Mutational analysis of a nanobody designed against a ring hydroxylase domain-containing protein

The target was the homotrimeric ring hydroxylase catalytic domain-containing protein from Pseudomonadota, possibly a single domain of it.

Target sequence: MGNKIGWDHKSKWTIGNAEWKSTVRNVFRNPDRITRDGSRFVYEKTLPRTVGRTPEGEALTKVRVVVESNGDLVTAFPQSVFRDVKTTDLIL

Starting nanobody (VHH), numbered sequentially: QVQLVESGGALVQPGGSLRLSCAASGFIFGIPFARWYRQAPGKEREWVAGMIIIIGSPSYEDSVKGRFTISRDDARNTVYLQMNSLKPEDTAVYYCNVGPLFDYWGQGTQVTVSS

In silico complex, binder last:
């Protein structure tokens, strides 16, 4: 569900379908960081529990959610680090 | 359970104005996104306006820019669409979506712009 075509090395959710949706809602409700990516916005949050793993088995507690300027969901996945961004792209 | 109720649709003459409302209930959290879509008979539902609330910057489909304004009232958990300079092409059922995902939709409110 959070995996998309073209994610060659991407992490995978280790939580169920209903739980990842509620996790995405939590990230939107109270993000740790919002950054601009062109016309898109990227919400990121560190959660208090494991929600995914890398192919190498690393436990992941951070989530990245990408939306269009109108709020349409583009992708959502667990991650090991927040985006490396320029200060001028930082919104929150 | 989340519920959305659209209201304010009416029959108006070209050049007229309407304000649509979308009342949200059952949310434990604030509204993260406010979006309006519309669907004319025989056409696909199309995006009209949206706002990512924490950013505060609205966005609009080109054909409604300058005529429509999206806003919200946090105290009432209500999203508005102010529609000015209405044209017959704006005739449609208008739907709101206020959730972080596309899981929550209202039933729609009919706007008819006709002489």
């Amino acid at each position: 569900m959070g995996n998309k075509i073209g994610w060659d090395h991407k992490s995978k959710w280790t939580i169920g379908n209903a739980e990842w949706k509620s996790t995405v809602r939590n990230v939107f409700r109270n993000p740790d960081r919002i950054t601009r990516d062109g016309s898109r916005f990227v919400y990121e949050k560190t959660l208090p529990r494991t929600v995914g793993r890398t192919p190498e088995g690393e436990a992941l507690t951070k989530v990245r959610v990408v939306v269009e300027s109108n709020g349409d969901l583009v992708t959502a996945f667990p991650q090991s680090v927040f985006r490396d961004v320029k200060t001028t792209d930082l919104i929150l | 359970q989340v519920q959305l109720v659209e209201s304010g649709g009416a029959l108006v003459q070209p050049g007229g104005s309407l304000r649509l409302s979308c009342a949200a209930s059952g949310f434990i959290f604030g509204i993260p996104f406010a979006r309006w879509y519309r669907q004319a008979p025989g056409k696909e539902r199309e995006w009209v306006a949206g706002m990512i609330i924490i950013i505060g910057s609205p966005s609009y489909e080109d054909s409604v820019k300058g005529r429509f304004t999206i806003s919200r009232d946090d105290a009432r958990n209500t999203v508005y669409l102010q529609m000015n300079s209405l044209k017959p092409e704006d005739t449609a059922v208008y739907y709101c979506n206020v959730g972080p995902l596309f899981d929550y939709w209202g039933q729609g409110t009919q706007v008819t712009v006709s002489s």

All structures and binding outcomes described here were computed rather than measured.

The first design carried R35W/I52F, and its predicted engagement of the target waned. In the starting nanobody, Arg35 of CDR1 hydrogen-bonded to the backbone of target Gly71, and Ile52 of CDR2 lay against target Phe41 and Ser69. The variant could not be placed reliably on the target, so neither mutation could be singled out. The starting sequence remained the current lead.

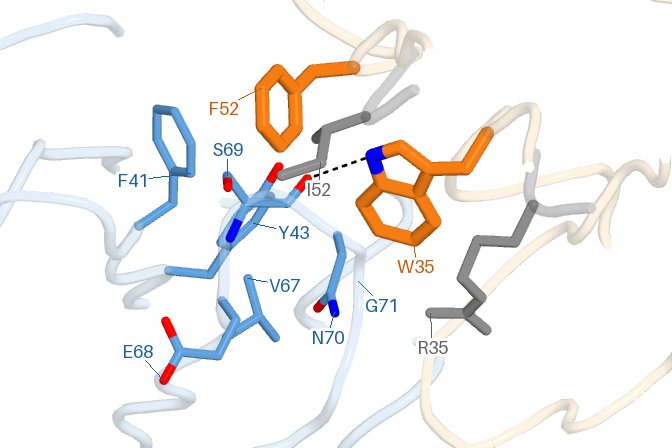
R35W/I52F near target Phe41, Ser69 and Gly71, with old side chains in gray, new ones in orange and target residues in blue. Here and below, any dashes link polar atoms that lie close in one sampled model; only those that persist from model to model count as bonds in the text.

For A34M, the predicted outcome relative to the current lead was a gain. Neither alanine nor methionine at this CDR1 position made a lasting contact with the target, although binder Phe102 now reached target Arg29. Any benefit was presumably indirect, perhaps through packing within the nanobody. A34M was carried forward.

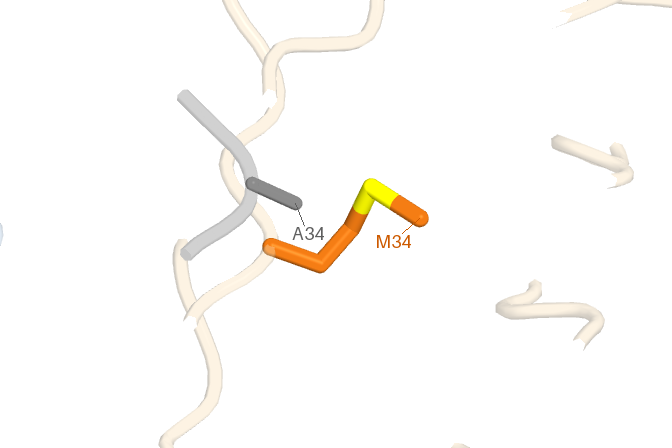
A34M, with no target residue close enough to be drawn.

S57Y was modelled as an improvement on the current lead. Ser57 in CDR2 had only grazed target Arg36 and Phe41, whereas tyrosine hydrogen-bonded to Arg36 and packed against target Phe41 and Ile91. The larger side chain probably covered a hydrophobic surface that serine could scarcely reach, outweighing some packing lost by CDR1 and CDR3. S57Y was retained.

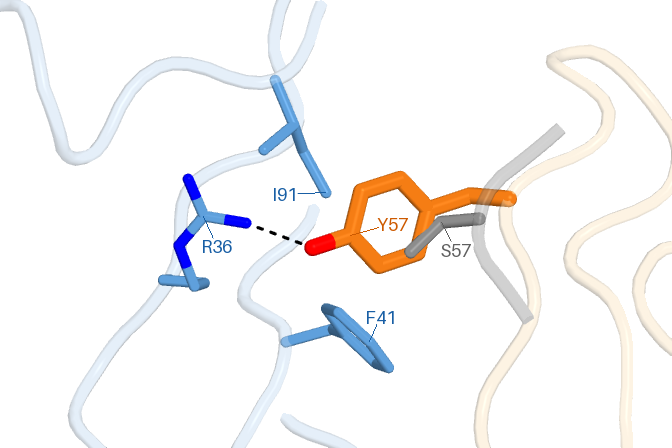
S57Y beside target Arg36, Phe41 and Ile91.

With P32M, predicted engagement fell sharply. Pro32 in CDR1 had rested on Phe28 of the target helix, but methionine gave up that contact and only brushed target Arg29. The compact proline ring may both fit against the aromatic side chain and hold the loop in shape. The mutation was discarded.

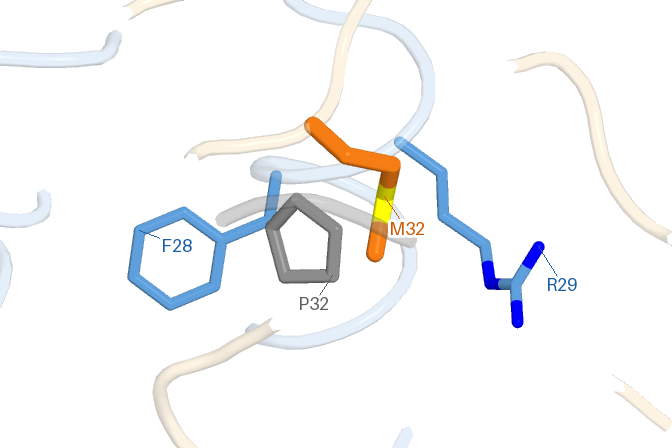
P32M beside target Phe28 and Arg29.

The computed result for I31F/I52L was a gain over the current lead. In CDR1, Phe31 packed against target Arg29, where isoleucine had made no stable contact. In CDR2, Leu52 kept the contact with target Phe41 and added target Tyr43, which binder Pro32 also reached. Leucine's different branching may suit these aromatic strand residues, but the two contributions were not separated. Both mutations were carried forward.

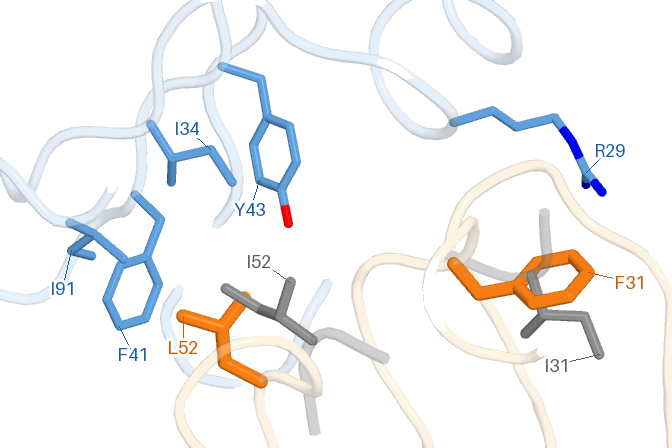
I31F/I52L with target Arg29, Phe41 and Tyr43.

L101F was predicted to perform about as well as the current lead. Leu101 in CDR3 packed against target Val24 and Leu73, with a backbone hydrogen bond to target Arg25. Phenylalanine kept these and spread onto target Trp20, Lys21 and Phe28. However, the pose shifted, binder Phe33 and Arg35 lost their packing on target Gly71, and the salt bridge from Arg35 to target Asp72 broke. Gains on the helix were apparently offset at the loop, and Leu101 was kept.

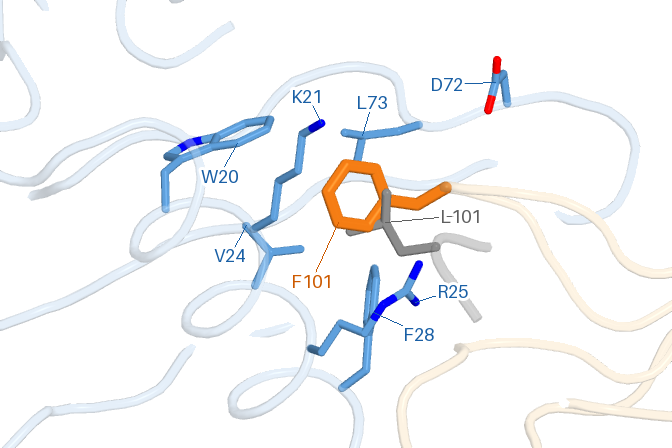
L101F among target Trp20, Lys21, Val24, Arg25, Phe28 and Leu73.

Modelled engagement was likewise essentially unchanged by Y57L. In the current lead, binder Tyr57 packed against target Phe41 but no longer showed its hydrogen bond to Arg36, and leucine made the same contact. This suggested that hydrophobic coverage mattered more here than the hydroxyl or the aromatic ring. Tyr57 stayed in place.

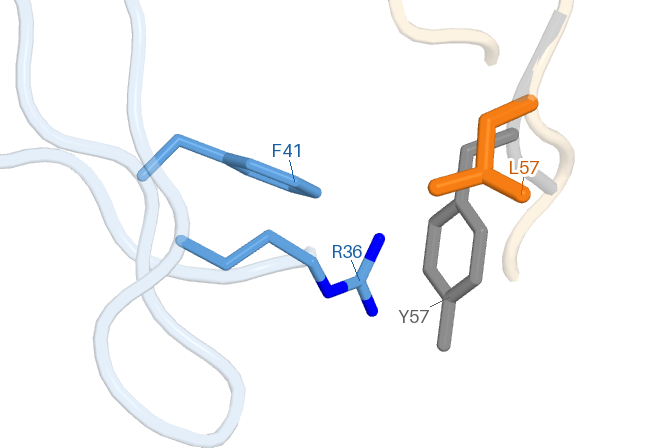
Y57L beside target Arg36 and Phe41.

The predicted outcome for L101H was a large loss. Histidine touched target Trp20 but surrendered leucine's contacts with target Val24, Leu73 and Arg25, while neighbouring binder Pro100 came off target Phe28. Since phenylalanine had been tolerated, the polarity of histidine was a likelier cause than its ring. The current lead was unchanged.

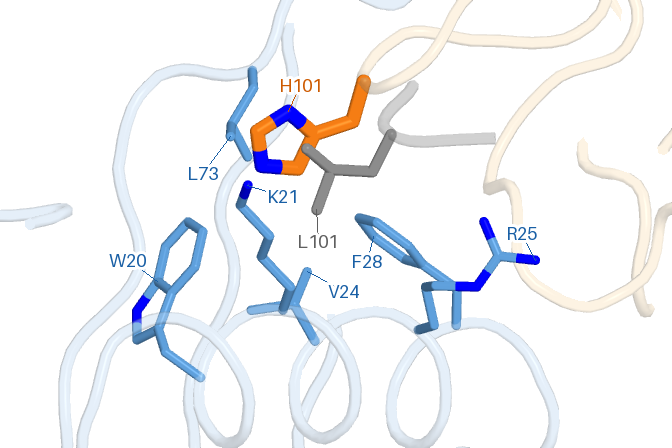
L101H near target Trp20, Val24, Arg25 and Leu73.

F31P/Y57V was computed to be a severe regression from the current lead. Proline at binder position 31 lost the contact with target Arg29, and adjacent binder Pro32 left target Tyr43. Val57 still packed against target Phe41. Consecutive prolines may have distorted CDR1, or the short valine may have covered Phe41 less well. Neither mutation was kept.

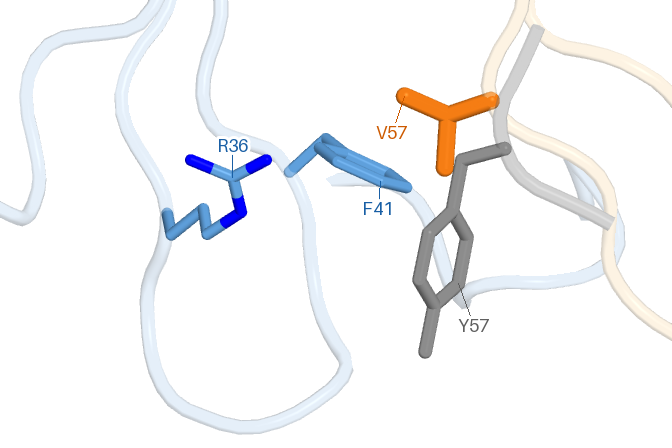
Y57V, from the F31P/Y57V design, beside target Arg36 and Phe41.

Predicted engagement dropped steeply with F33Y/I54T. Phe33 in CDR1 had packed against target Phe41, Val67, Ser69 and Gly71. Tyrosine lost Phe41, added target Asn70 and hydrogen-bonded to the backbone of target Glu68 and Ser69. In CDR2, Thr54 kept isoleucine's contact with target Ile34 but not with Leu92, and CDR3 loosened from the helix. Both mutations added polarity at largely nonpolar contacts, which the new hydrogen bonds apparently did not repay. The pair was dropped.

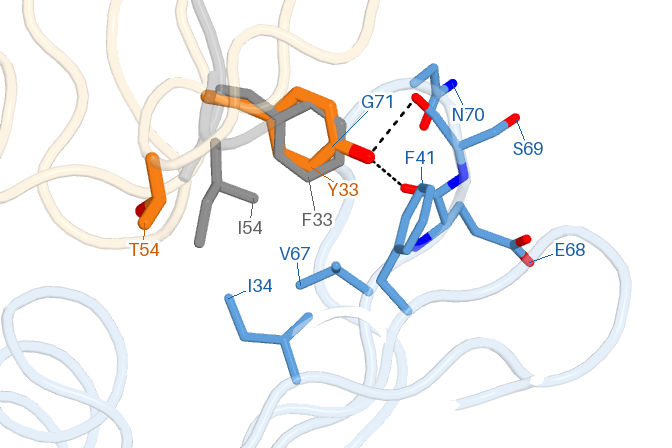
F33Y/I54T with target Ile34, Phe41, Val67, Glu68, Ser69 and Gly71.

Against the current lead, G30Q/F102N gave a predicted loss. Gln30, like the glycine it replaced in CDR1, only skimmed the target helix. Phe102 in CDR3 had lain across target Arg25, Phe28 and Arg29, whereas asparagine merely grazed Arg25, and binder Arg35 also released target Gly71. Removing a ring that could pack against both arginine and aromatic side chains was the more plausible cause, although it was not tested alone. The design was set aside.

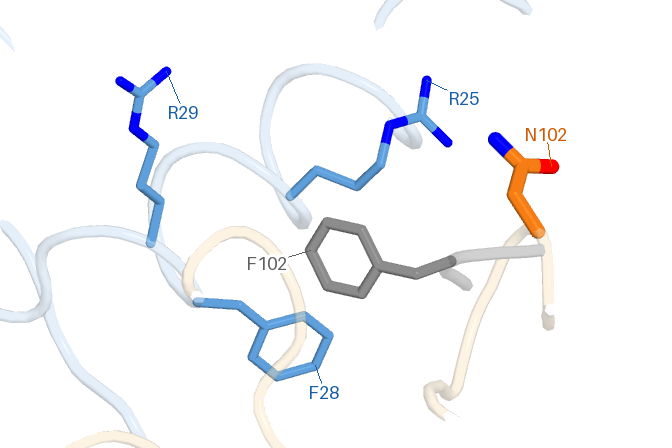
F102N, from the G30Q/F102N design, beside target Arg25, Phe28 and Arg29.

Y57A/P100D was modelled as a major step back. Alanine at binder position 57 no longer reached target Phe41. Pro100 in CDR3 had nestled among target Phe28, Val67, Gly71 and Leu73, but aspartate instead formed salt bridges with target Arg25 and Arg29. These exposed charge pairs seemed a poor exchange for the hydrophobic packing lost at both positions. Neither mutation was retained.

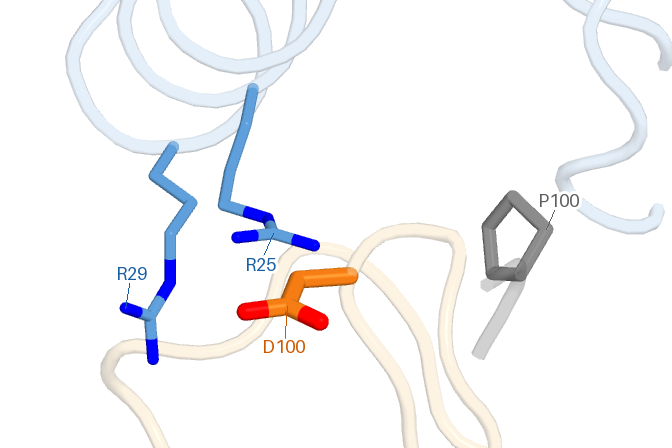
P100D beside target Arg25 and Arg29, with the old binder superposed on the new pose.

Computed engagement declined greatly for I55W/S59K. In CDR2 of the current lead, Ile55 packed against target Ile91, and Ser59 hydrogen-bonded to the backbone of target Ser69. No dependable pose emerged for the variant. Either larger side chain could have crowded the interface, but there were no contacts from which to judge, and the design was not pursued.

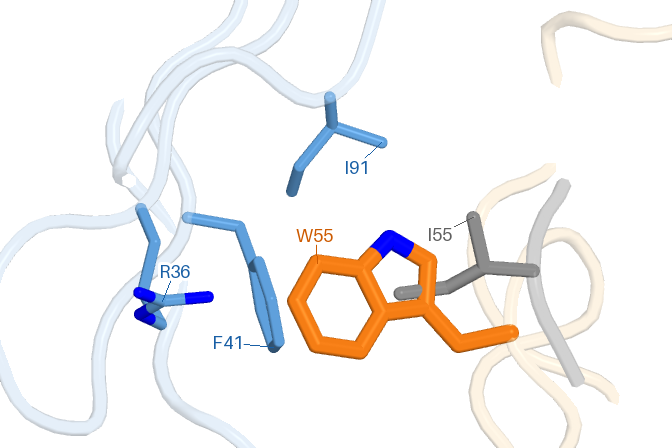
I55W, from the I55W/S59K design, near target Arg36, Phe41 and Ile91.

The modelled outcome for G30Y/P32D was a heavy loss. Tyr30 in CDR1 found no consistent partner, where glycine had lightly touched the target helix. Asp32 only grazed target Phe28, replacing proline's packing on both Phe28 and target Tyr43. Binder Phe31 moved toward target Ile34 and Tyr43, and binder Arg35 lost target Gly71, suggesting a rearranged loop. The current lead was kept.

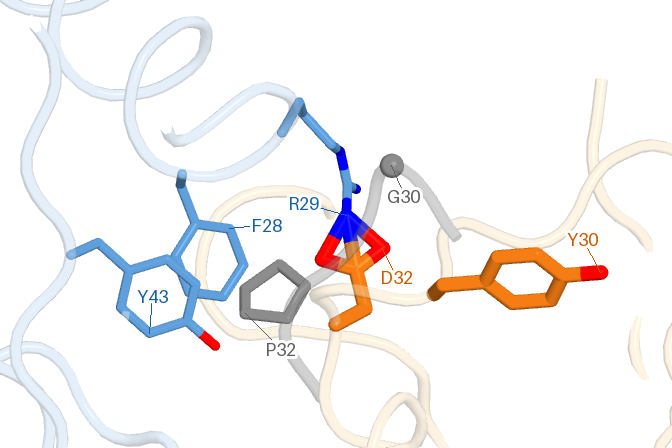
G30Y/P32D near target Phe28, Arg29 and Tyr43.

P32D/Y57F was also predicted to fall far short of the current lead. Binder Phe57 preserved the contact with target Phe41. Asp32 formed a salt bridge with target Arg29 but abandoned target Phe28 and Tyr43, and binder Arg35 again lost its hydrogen bond. Given that leucine was tolerated at position 57 and P32M alone was costly, removal of the proline was the probable cause. Both mutations were discarded.

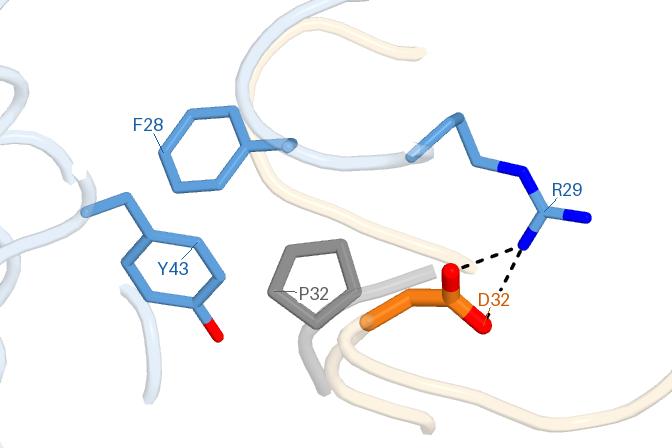
P32D, from the P32D/Y57F design, near target Phe28, Arg29 and Tyr43.

Predicted engagement by the F33I/F102Y variant was much weaker. Of the target residues contacted by binder Phe33, isoleucine kept only Gly71, losing Phe41, Val67 and Ser69. Binder Tyr102 retained target Arg25 but not Phe28 or Arg29. Isoleucine may have been too short, and the tyrosine hydroxyl may have displaced its ring, but these effects could not be disentangled. Both phenylalanines were retained.

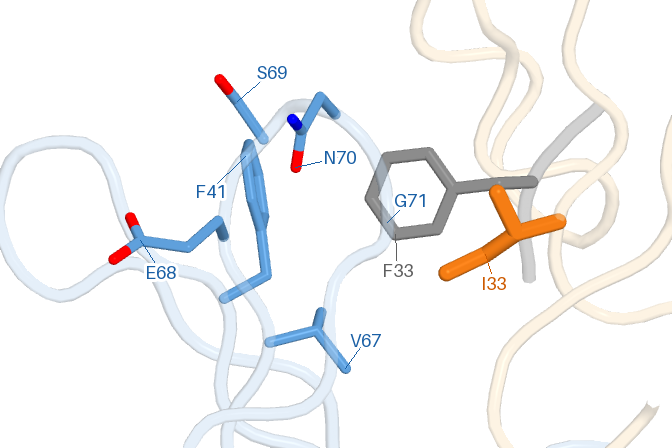
F33I, from the F33I/F102Y design, near target Phe41, Val67, Ser69 and Gly71.

For P100I, the computed result was a large loss. Isoleucine touched the same target residues as proline, namely Phe28, Val67, Gly71 and Leu73, so its own contacts did not explain the outcome. Elsewhere, hydrogen bonds from binder Leu101 to target Arg25 and from binder Arg35 to target Gly71 disappeared, although CDR1 gained others. Proline may therefore matter for the shape it imposes on CDR3, and it was kept.

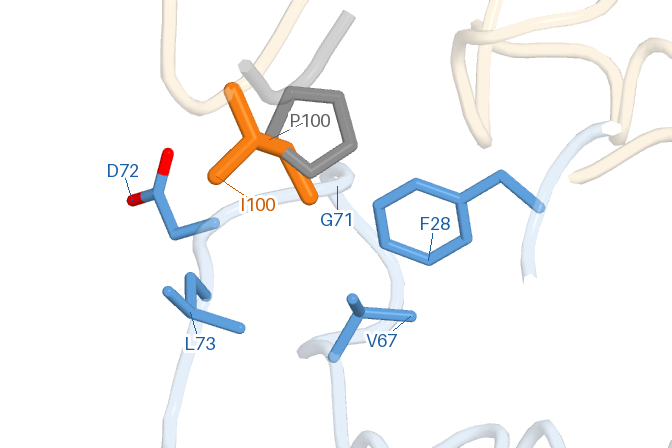
P100I among target Phe28, Val67, Gly71 and Leu73.

F29S/F31I was predicted to improve on the current lead. Binder Phe29 had made no persistent contact, whereas Ser29 hydrogen-bonded through its backbone to target Arg29. The restored Ile31 only brushed that arginine, but binder Phe27 now packed against it and added a backbone hydrogen bond. Binder Pro32 lost target Tyr43, and binder Phe33 lost target Phe41. Shedding bulk may have let CDR1 settle against the helix, although neither mutation was isolated. This design became the current lead.

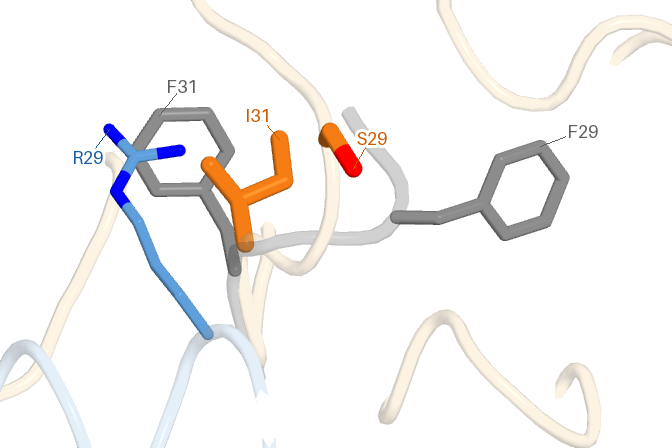
F29S/F31I beside target Arg29.

The best design overall thus carried F29S/A34M/I52L/S57Y, with position 31 back at its original isoleucine. It had a confidently modelled interface and was predicted to bind far better than the starting nanobody.

Final sequence: QVQLVESGGALVQPGGSLRLSCAASGFISGIPFMRWYRQAPGKEREWVAGMLIIIGYPSYEDSVKGRFTISRDDARNTVYLQMNSLKPEDTAVYYCNVGPLFDYWGQGTQVTVSS

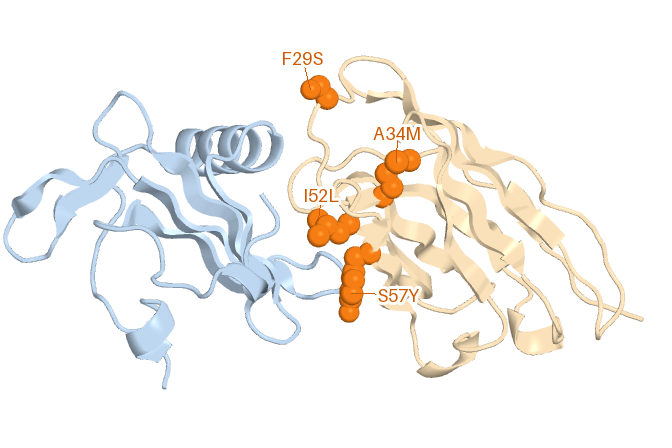
The final complex, with the target in pale blue, the binder in pale orange and side chains that differ from the start as orange spheres.

Taken together, the predictions favored hydrophobic packing supported by backbone hydrogen bonds. Around the target helix, they favored prolines at binder positions 32 and 100 against target Phe28, a nonpolar leucine or phenylalanine at 101 against target Val24 and Leu73, and phenylalanine at 102 across target Arg25, Phe28 and Arg29. Target Arg29 was best met by binder Phe27 and the CDR1 backbone, with serine at position 29.

At the target loop from Ser69 to Asp72, the preferred design used binder Phe33 and framework Trp47 for packing, Arg35 for backbone hydrogen bonds and a salt bridge, and Ser59 for a further hydrogen bond. Target Phe41, Ile34, Ile91 and Leu92 were best covered by binder Leu52, Ile54 and Ile55, together with a sizeable hydrophobic residue at 57, either tyrosine or leucine. Methionine was favored at binder position 34 despite making no direct contact. Several of these preferences rested only on paired mutations or on modelled contacts.

The predictions argued against replacing either proline, placing polar side chains on the hydrophobic patches, or trading packing for salt bridges to the helix arginines. Designs with bulkier residues at binder positions 35 and 52, or 55 and 59, also fared poorly, and added contacts offered no predicted benefit when they cost the hold on the target's Gly71 loop.